# Mutating a nanobody against 4-hydroxybenzoyl-CoA thioesterase

The starting design was a 118-residue nanobody that sat across strands and loops of a bacterial 4-hydroxybenzoyl-CoA thioesterase. All structures and binding effects here were computed, and none was measured at the bench.

Target: MKIVHHANYVRYLELARVAWMDEHDRPYRAYVAEGLHFATIRVEVDYRRSAAFDDVLEIATWMEWVRGASLRMSYAIHREGEVLAVAATEHAMVDESGRPRRIPKDRRDALATRALSRRQGA

Starting nanobody: QVQLVESGGGLVQPGGSLRLSCAASGFSLSNYFINWYRQVPGQGLEWVTSIFTPDYPNYADSVKGRFTVSRDNPKSTVSLQMNSLKPEDTGVYYCMALGNDDDVYEHWGQGTQVTVSS

Predicted starting complex, target first:
């Protein structure tokens, strides 16, 4: 994913996660249609170098792990091949009322396959 | 032995307050999402609140602004502060630990009675 820098990195992480899910899982709106959402419960950012306004940033995004009711995404933010920051987010599955739910098993299994492929260098 | 024990229930007048406690033993709370449910007489279980991390509680609309959940992982306890109580809050309140891996079962306490009545 590429983005022109004009905001803090946490906003970019949300965009990158949704884009990753659209491409590699299913459209995020498919979860919403079932009354399910991923609530962000943890954000980690390790800033290594500053970015300038209007820098074009490339965000590498992958599934680190998935569990019964939550998952972890990892991110690397680049400018022309240089790592500017690394990040991770953790998300819990909730329903429309905010009640915790387990991630549907077929989705957990599919996401776990993506996490395993990443560790093997795919 | 995995166990959850609720305490702090009782009889209170409308507008009053109670503080419930849920004490865990035999497992680490840090690996669990902690929930409060209530059983209203003649109805099924109703979700009340959850706490994922100390900084991320979540509330049913019916209790938002009146109830506050907190957790103390080192002490293996979760607390539910209930303010501005209404008769509709009457019920048996259960603490439940939802496991975050595929092998973990739900763990339920025995419940504590809350009665809001004049």
């Amino acid at each position: 994913m590429k983005i022109v820098h004009h905001a803090n990195y946490v906003r970019y992480l949300e965009l990158a996660r949704v884009a990753w899910m659209d491409e590699h899982d299913r459209p995020y709106r498919a979860y919403v249609a079932e009354g399910l959402h991923f609530a962000t419960i943890r954000v980690e950012v390790d800033y290594r170098r500053s970015a300038a306004f209007d820098d074009v940033l490339e965000i590498a995004t992958w599934m680190e792990w998935v569990r019964g009711a939550s998952l972890r995404m990892s991110y690397a933010i680049h400018r022309e091949g240089e790592v500017l920051a690394v990040a991770a987010t953790e998300h819990a599955m909730v329903d429309e009322s905010g009640r915790p739910r387990r991630i549907p098993k077929d989705r957990r299994d599919a996401l776990a396959t993506r996490a395993l492929s990443r560790r093997q260098g795919a | 032995q995995v166990q959850l024990v609720e305490s702090g229930g009782g009889l209170v007048q409308p507008g009053g307050s109670l503080r419930l406690s849920c004490a865990a033993s035999g497992f680490s709370l840090s690996n669990y999402f902690i929930n409060w449910y209530r059983q209203v007489p003649g109805q099924g279980l109703e979700w009340v609140t959850s706490i994922f991390t100390p900084d991320y509680p979540n509330y049913a609309d019916s209790v938002k602004g009146r109830f506050t959940v907190s957790r103390d992982n080192p002490k293996s306890t979760v607390s539910l502060q209930m303010n501005s109580l209404k008769p509709e809050d009457t019920g048996v309140y259960y603490c439940m630990a939802l496991g975050n891996d595929d092998d973990v079962y739900e763990h339920w306490g025995q419940g504590t009675q809350v009665t809001v009545s004049s």

Numbering is sequential along each chain, with no antibody scheme. The binder's F33 (CDR1) and F52 (CDR2) rested on a patch around target I41 and A92, while framework Y37 and W47 met the loop around target R99. In CDR3, N100 hydrogen-bonded to target G68, A69 and S70, and D102 formed a salt bridge with target R108.

Each candidate was built from, and compared with, the best design up to that point, called the parent sequence. Mutations always refer to the binder.

## The CDR1 and CDR2 face

The first candidate carried N35F, at an asparagine that only grazed target P100. Predicted affinity was lower, and no reliable pose emerged. There may have been too little room for a ring here.

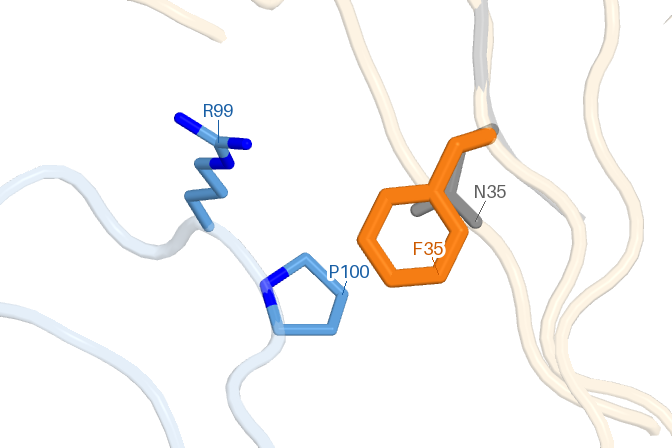
N35F near target R99 and P100, overlaid on the parent pose, with the old side chain gray, the new one orange and target residues blue. Only one of the repeated predictions is pictured each time, with dashes for its possible hydrogen bonds; the text follows the consensus of the predictions, so the two can differ.

S50D and N100V came together. S50 had rested against target P100, while N100 had packed on target R67 and hydrogen-bonded to G68, A69 and S70. Predicted affinity fell, and the binder's placement was uncertain. Valine cannot make side-chain hydrogen bonds, and aspartate put a charge beside a nonpolar ring, so either could have been responsible.

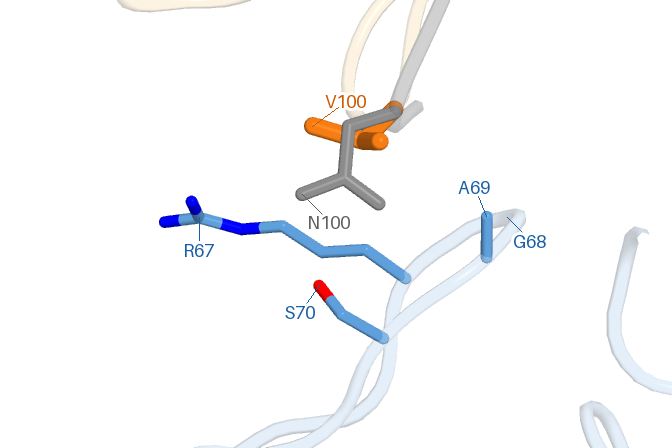
N100V overlaid on the parent pose, beside target R67, G68, A69 and S70.

F33L replaced the ring lying on target I41, A69, S70 and A92. This lowered predicted affinity and left no dependable pose. Leucine is also hydrophobic, so the patch probably favored phenylalanine's broad, flat shape.

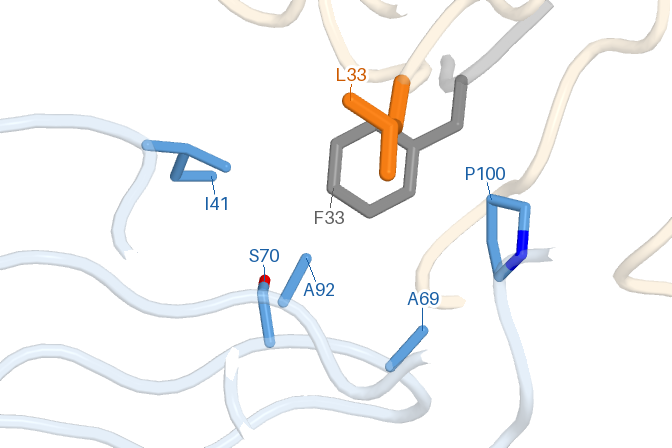
F33L with target I41, A69, S70, A92 and P100.

Y56S shortened a CDR2 side chain that touched target A39 and I41. Predicted affinity was about the same. Serine still reached I41, though the A39 contact and the binder's D102 salt bridge disappeared. The ring apparently contributed little, and the parent was retained.

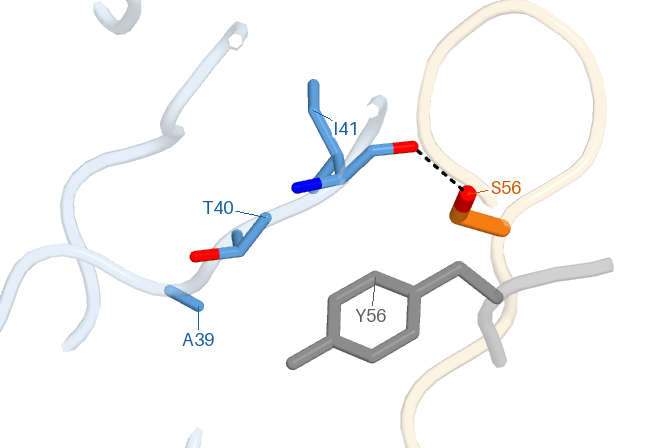
Y56S beside target A39, T40 and I41.

## CDR3 and the target's arginines

D101P altered a CDR3 residue that only brushed target G68 and R102. The candidate had lower predicted affinity and no trustworthy pose. Proline restricts the backbone and removes its NH, which may have distorted the loop next to binder N100.

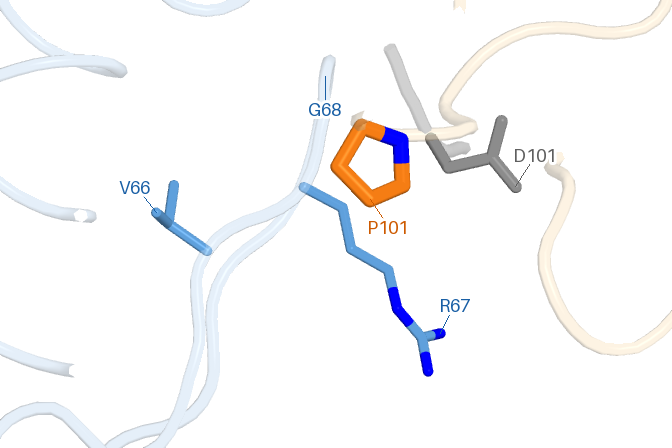
D101P near target V66, R67 and G68.

E106D trimmed one methylene from a CDR3 residue with no consistent target contact. Predicted affinity was higher, and this became the parent sequence. D106 formed a salt bridge with target R102, and the backbone of binder V104 gained a hydrogen bond to the same arginine. The charge was unchanged, so the shorter side chain probably positioned it better.

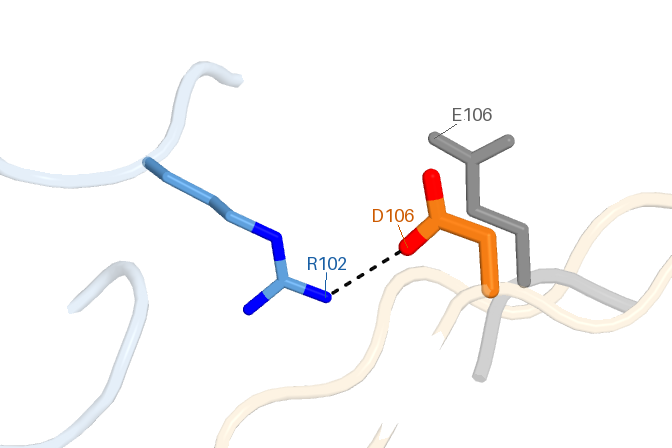
E106D with target R102.

The next candidate combined D102W and V104S. In this parent, D102 had no steady partner, and V104 made its backbone bond to target R102. Predicted affinity hardly moved, so neither was kept. The tryptophan spread over target V66, R67, R108, D109 and A112, while S104 scarcely reached R102. A gain and a loss may have cancelled, or the added packing may have been worth little.

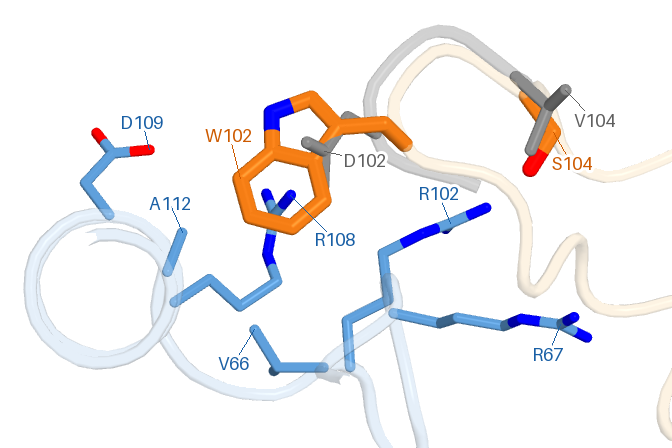
D102W and V104S with target V66, R67, R102, R108, D109 and A112.

## Beside the target's P100 and G68 loops

N35Y put tyrosine where asparagine lightly touched target P100. Predicted affinity was much lower, with no convincing pose. As with phenylalanine, crowding was a plausible cause.

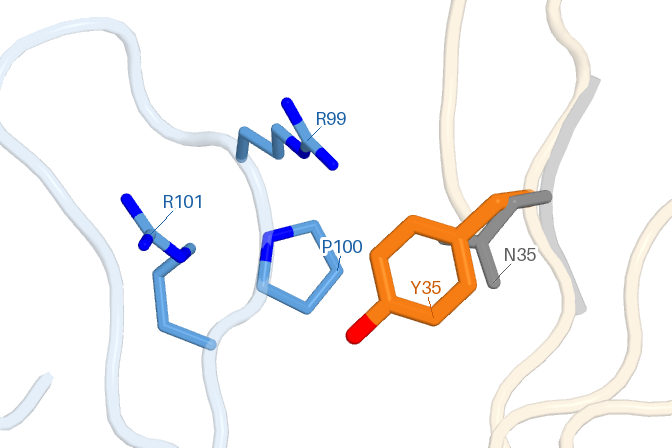
N35Y overlaid on the parent pose, near target R99, P100 and R101.

Y56W was paired with N100M. Y56 had leaned on target I41, and N100 had packed on target R67 and A69 while hydrogen-bonding to G68, A69 and S70. Predicted affinity dropped sharply, and the pose was unresolved. Losing the asparagine's amide was a likely cost, but the bulkier tryptophan could also have interfered.

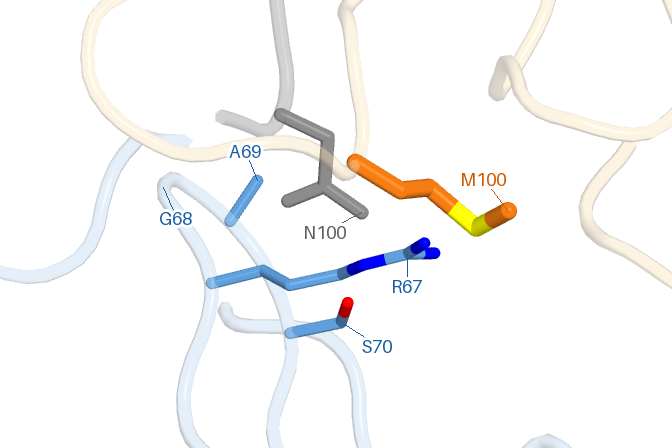
N100M beside target R67, G68, A69 and S70.

D101E lengthened an acidic residue that just skimmed target G68. It left predicted affinity essentially unchanged and was not adopted. Glutamate touched G68 just as lightly, and binder N58 stopped packing on target G98. The tolerance suggested that proline's earlier effect had come through the backbone.

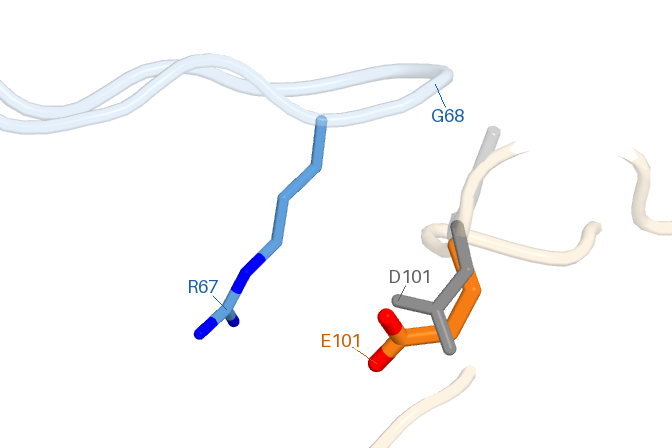
D101E near target R67 and G68.

N35W placed the largest side chain at the position that grazed target P100. Predicted affinity was lower, and the binder could not be placed with confidence. All three aromatics had now lost to asparagine, consistent with limited space or with a structural role for N35 within the nanobody.

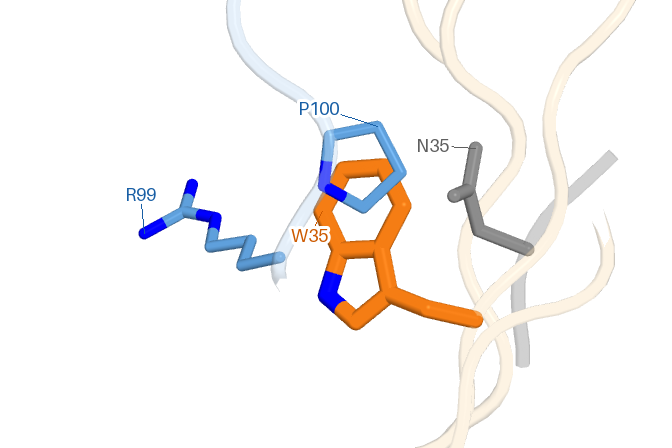
N35W near target R99 and P100.

Another candidate carried N58S and L98F. In CDR2, N58 had packed on target G98 and hydrogen-bonded to its backbone; in CDR3, L98 had touched target P100 and R102. Predicted affinity was much higher, and both mutations entered the parent sequence.

S58 kept the same contacts, while F98 extended its packing to target A69 and R101. Elsewhere, binder F33 left target S70, N100 lost one of its bonds to target G68, and V104 lost its bond to target R102. A ring filling the space between two target loops plausibly outweighed those losses, though neither mutation was tested alone.

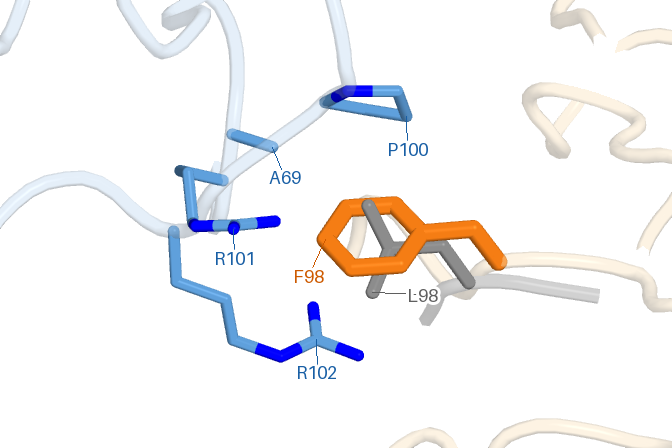
L98F with target A69, P100, R101 and R102.

## The I41 strand and neighboring loops

I34M in CDR1 and P54T in CDR2 changed two residues without steady target contacts. Predicted affinity rose, and the parent sequence took on both.

M34 still made no regular contact, but T54 hydrogen-bonded to the backbone of target I41 and packed on I41 and R42. Binder W47 also gained target P100, while Y37 stopped packing on target R99. Threonine can donate hydrogen bonds where proline cannot, making it the likelier contributor, although an internal effect of M34 remained possible.

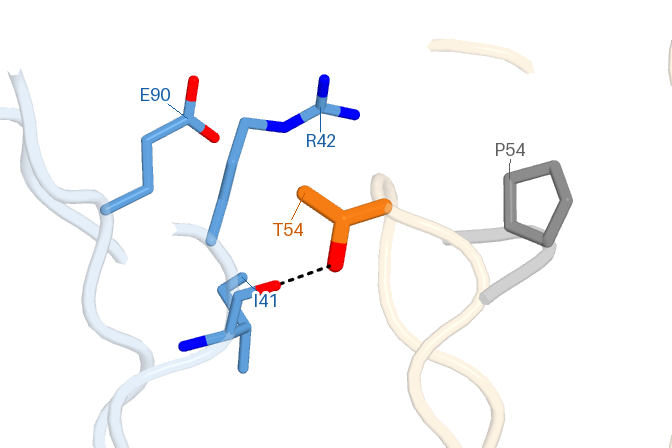
P54T with target I41, R42 and E90, with the old binder overlaid on the new pose.

F52Y arrived with N100I. F52 had covered target I41, A92, V94 and P100, and N100 had made its bonds to target G68, A69 and S70. The pair gave lower predicted affinity.

Y52 held only I41 and A92. I100 still packed on R67 and A69 and bonded backbone to backbone with G68 and A69, but lost S70. Binder S58 also lost its hydrogen bond. A new salt bridge from binder D101 to target R67 and restored Y37 packing did not compensate. Adding a hydroxyl to a nonpolar patch and removing an amide from a polar one could both have hurt.

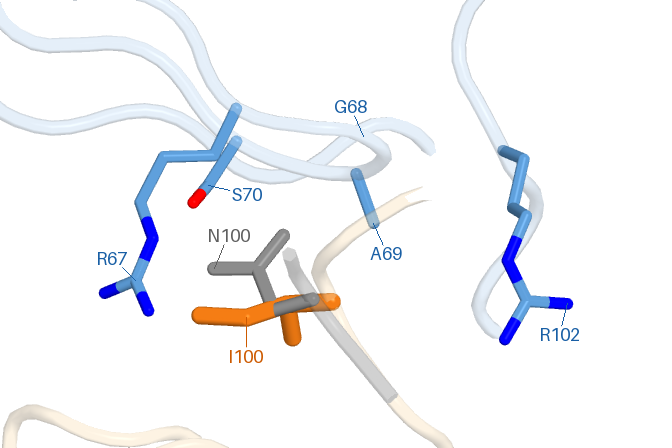
N100I with target R67, G68, A69, S70 and R102.

N100Y and D106E changed the asparagine bonded to target G68, A69 and S70 and the aspartate paired with target R102. Predicted affinity went down.

Y100 kept only packing on R67, and E106 barely reached R102, echoing the starting glutamate. Binder G99 lost its bond to that arginine, Y56 left target I41, and D102 came near the like-charged target D109. Both longer side chains probably fitted the polar network poorly.

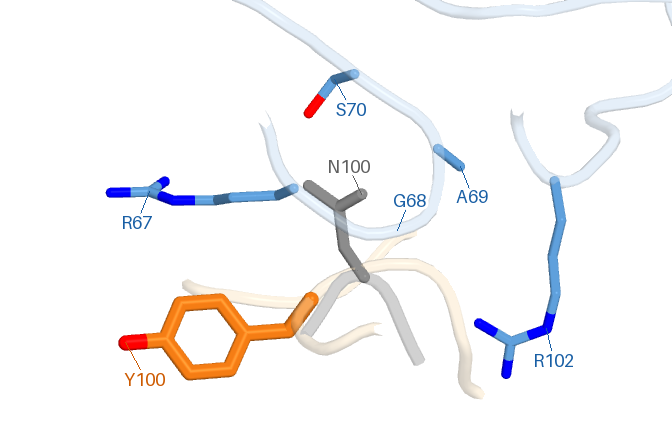
N100Y with target R67, G68, A69, S70 and R102.

F33M was combined with T54L. F33 had been lying on target A69, A92 and P100, while T54 had packed on target I41 and R42 and bonded to the I41 backbone. Predicted affinity was lower than the parent's.

M33 lost A92, and L54 added packing on target E90 but gave up the hydrogen bond. Binder W47 and F52 also lost target P100 and I41, respectively. The result fitted a preference for a ring at 33 and a hydroxyl at 54, without separating the two.

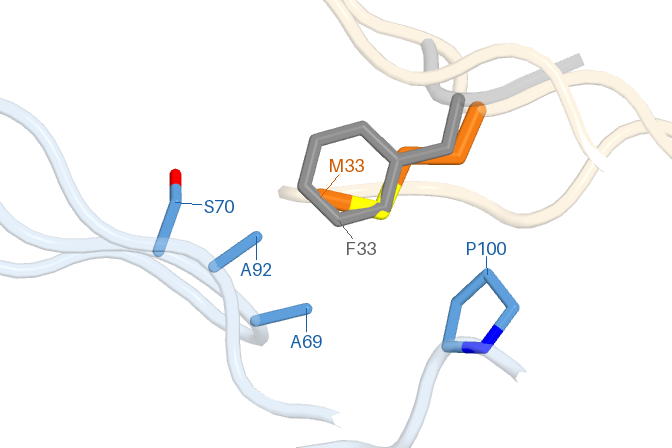
F33M with target A69, S70, A92 and P100.

## The CDR3 tip

G99D and D102S moved a negative charge along CDR3. The G99 backbone had hydrogen-bonded to target R102, and D102 was again paired with target R108. Predicted affinity stayed level, so the parent stood. D99 kept the backbone bond, S102 added another to R102, and binder D103 took over the R108 salt bridge. The neighboring aspartate seemed able to stand in.

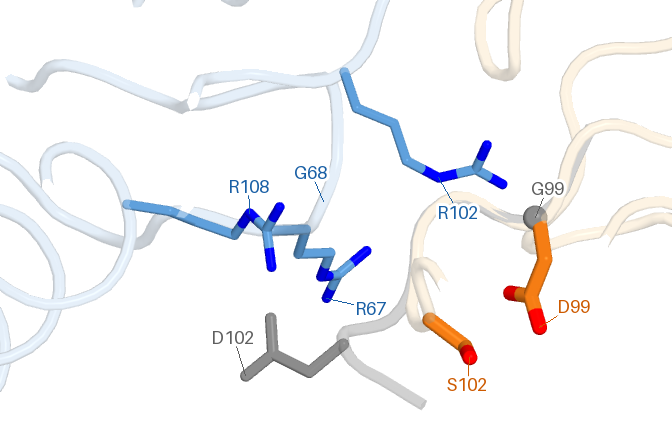
D102S and G99D with target R67, G68, R102 and R108.

## What this target wants from a binder

The best design overall carried I34M, P54T, N58S, L98F and E106D. It had a confidently modelled interface and much higher predicted affinity than the start.

Final nanobody: QVQLVESGGGLVQPGGSLRLSCAASGFSLSNYFMNWYRQVPGQGLEWVTSIFTTDYPSYADSVKGRFTVSRDNPKSTVSLQMNSLKPEDTGVYYCMAFGNDDDVYDHWGQGTQVTVSS

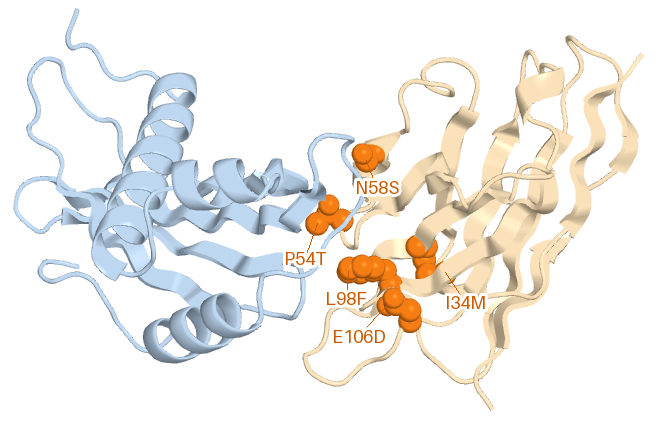
The final complex, with the target pale blue, the binder pale orange and side chains that differ from the start as orange spheres.

The predictions favored an aromatic center: binder F33, F52 and F98 covering target I41, A69, A92, V94 and P100, with W47 along the adjoining loop. Around it they favored short polar side chains. Binder T54 and S58 met the backbone of target I41 and G98, and N100 engaged the target's G68 to S70 segment. Every candidate replacing N100 had lower predicted affinity, though each also carried a second mutation. Of the changes kept, only E106D was tested alone, and it supported aspartate over glutamate opposite target R102.

Binder positions 56, 99 and 102 tolerated some change, as did 101 when it stayed acidic. The predictions argued against aromatics at binder position 35, proline at 101, aliphatic replacements for F33, and trading well-placed hydrogen bonds for hydrophobic bulk.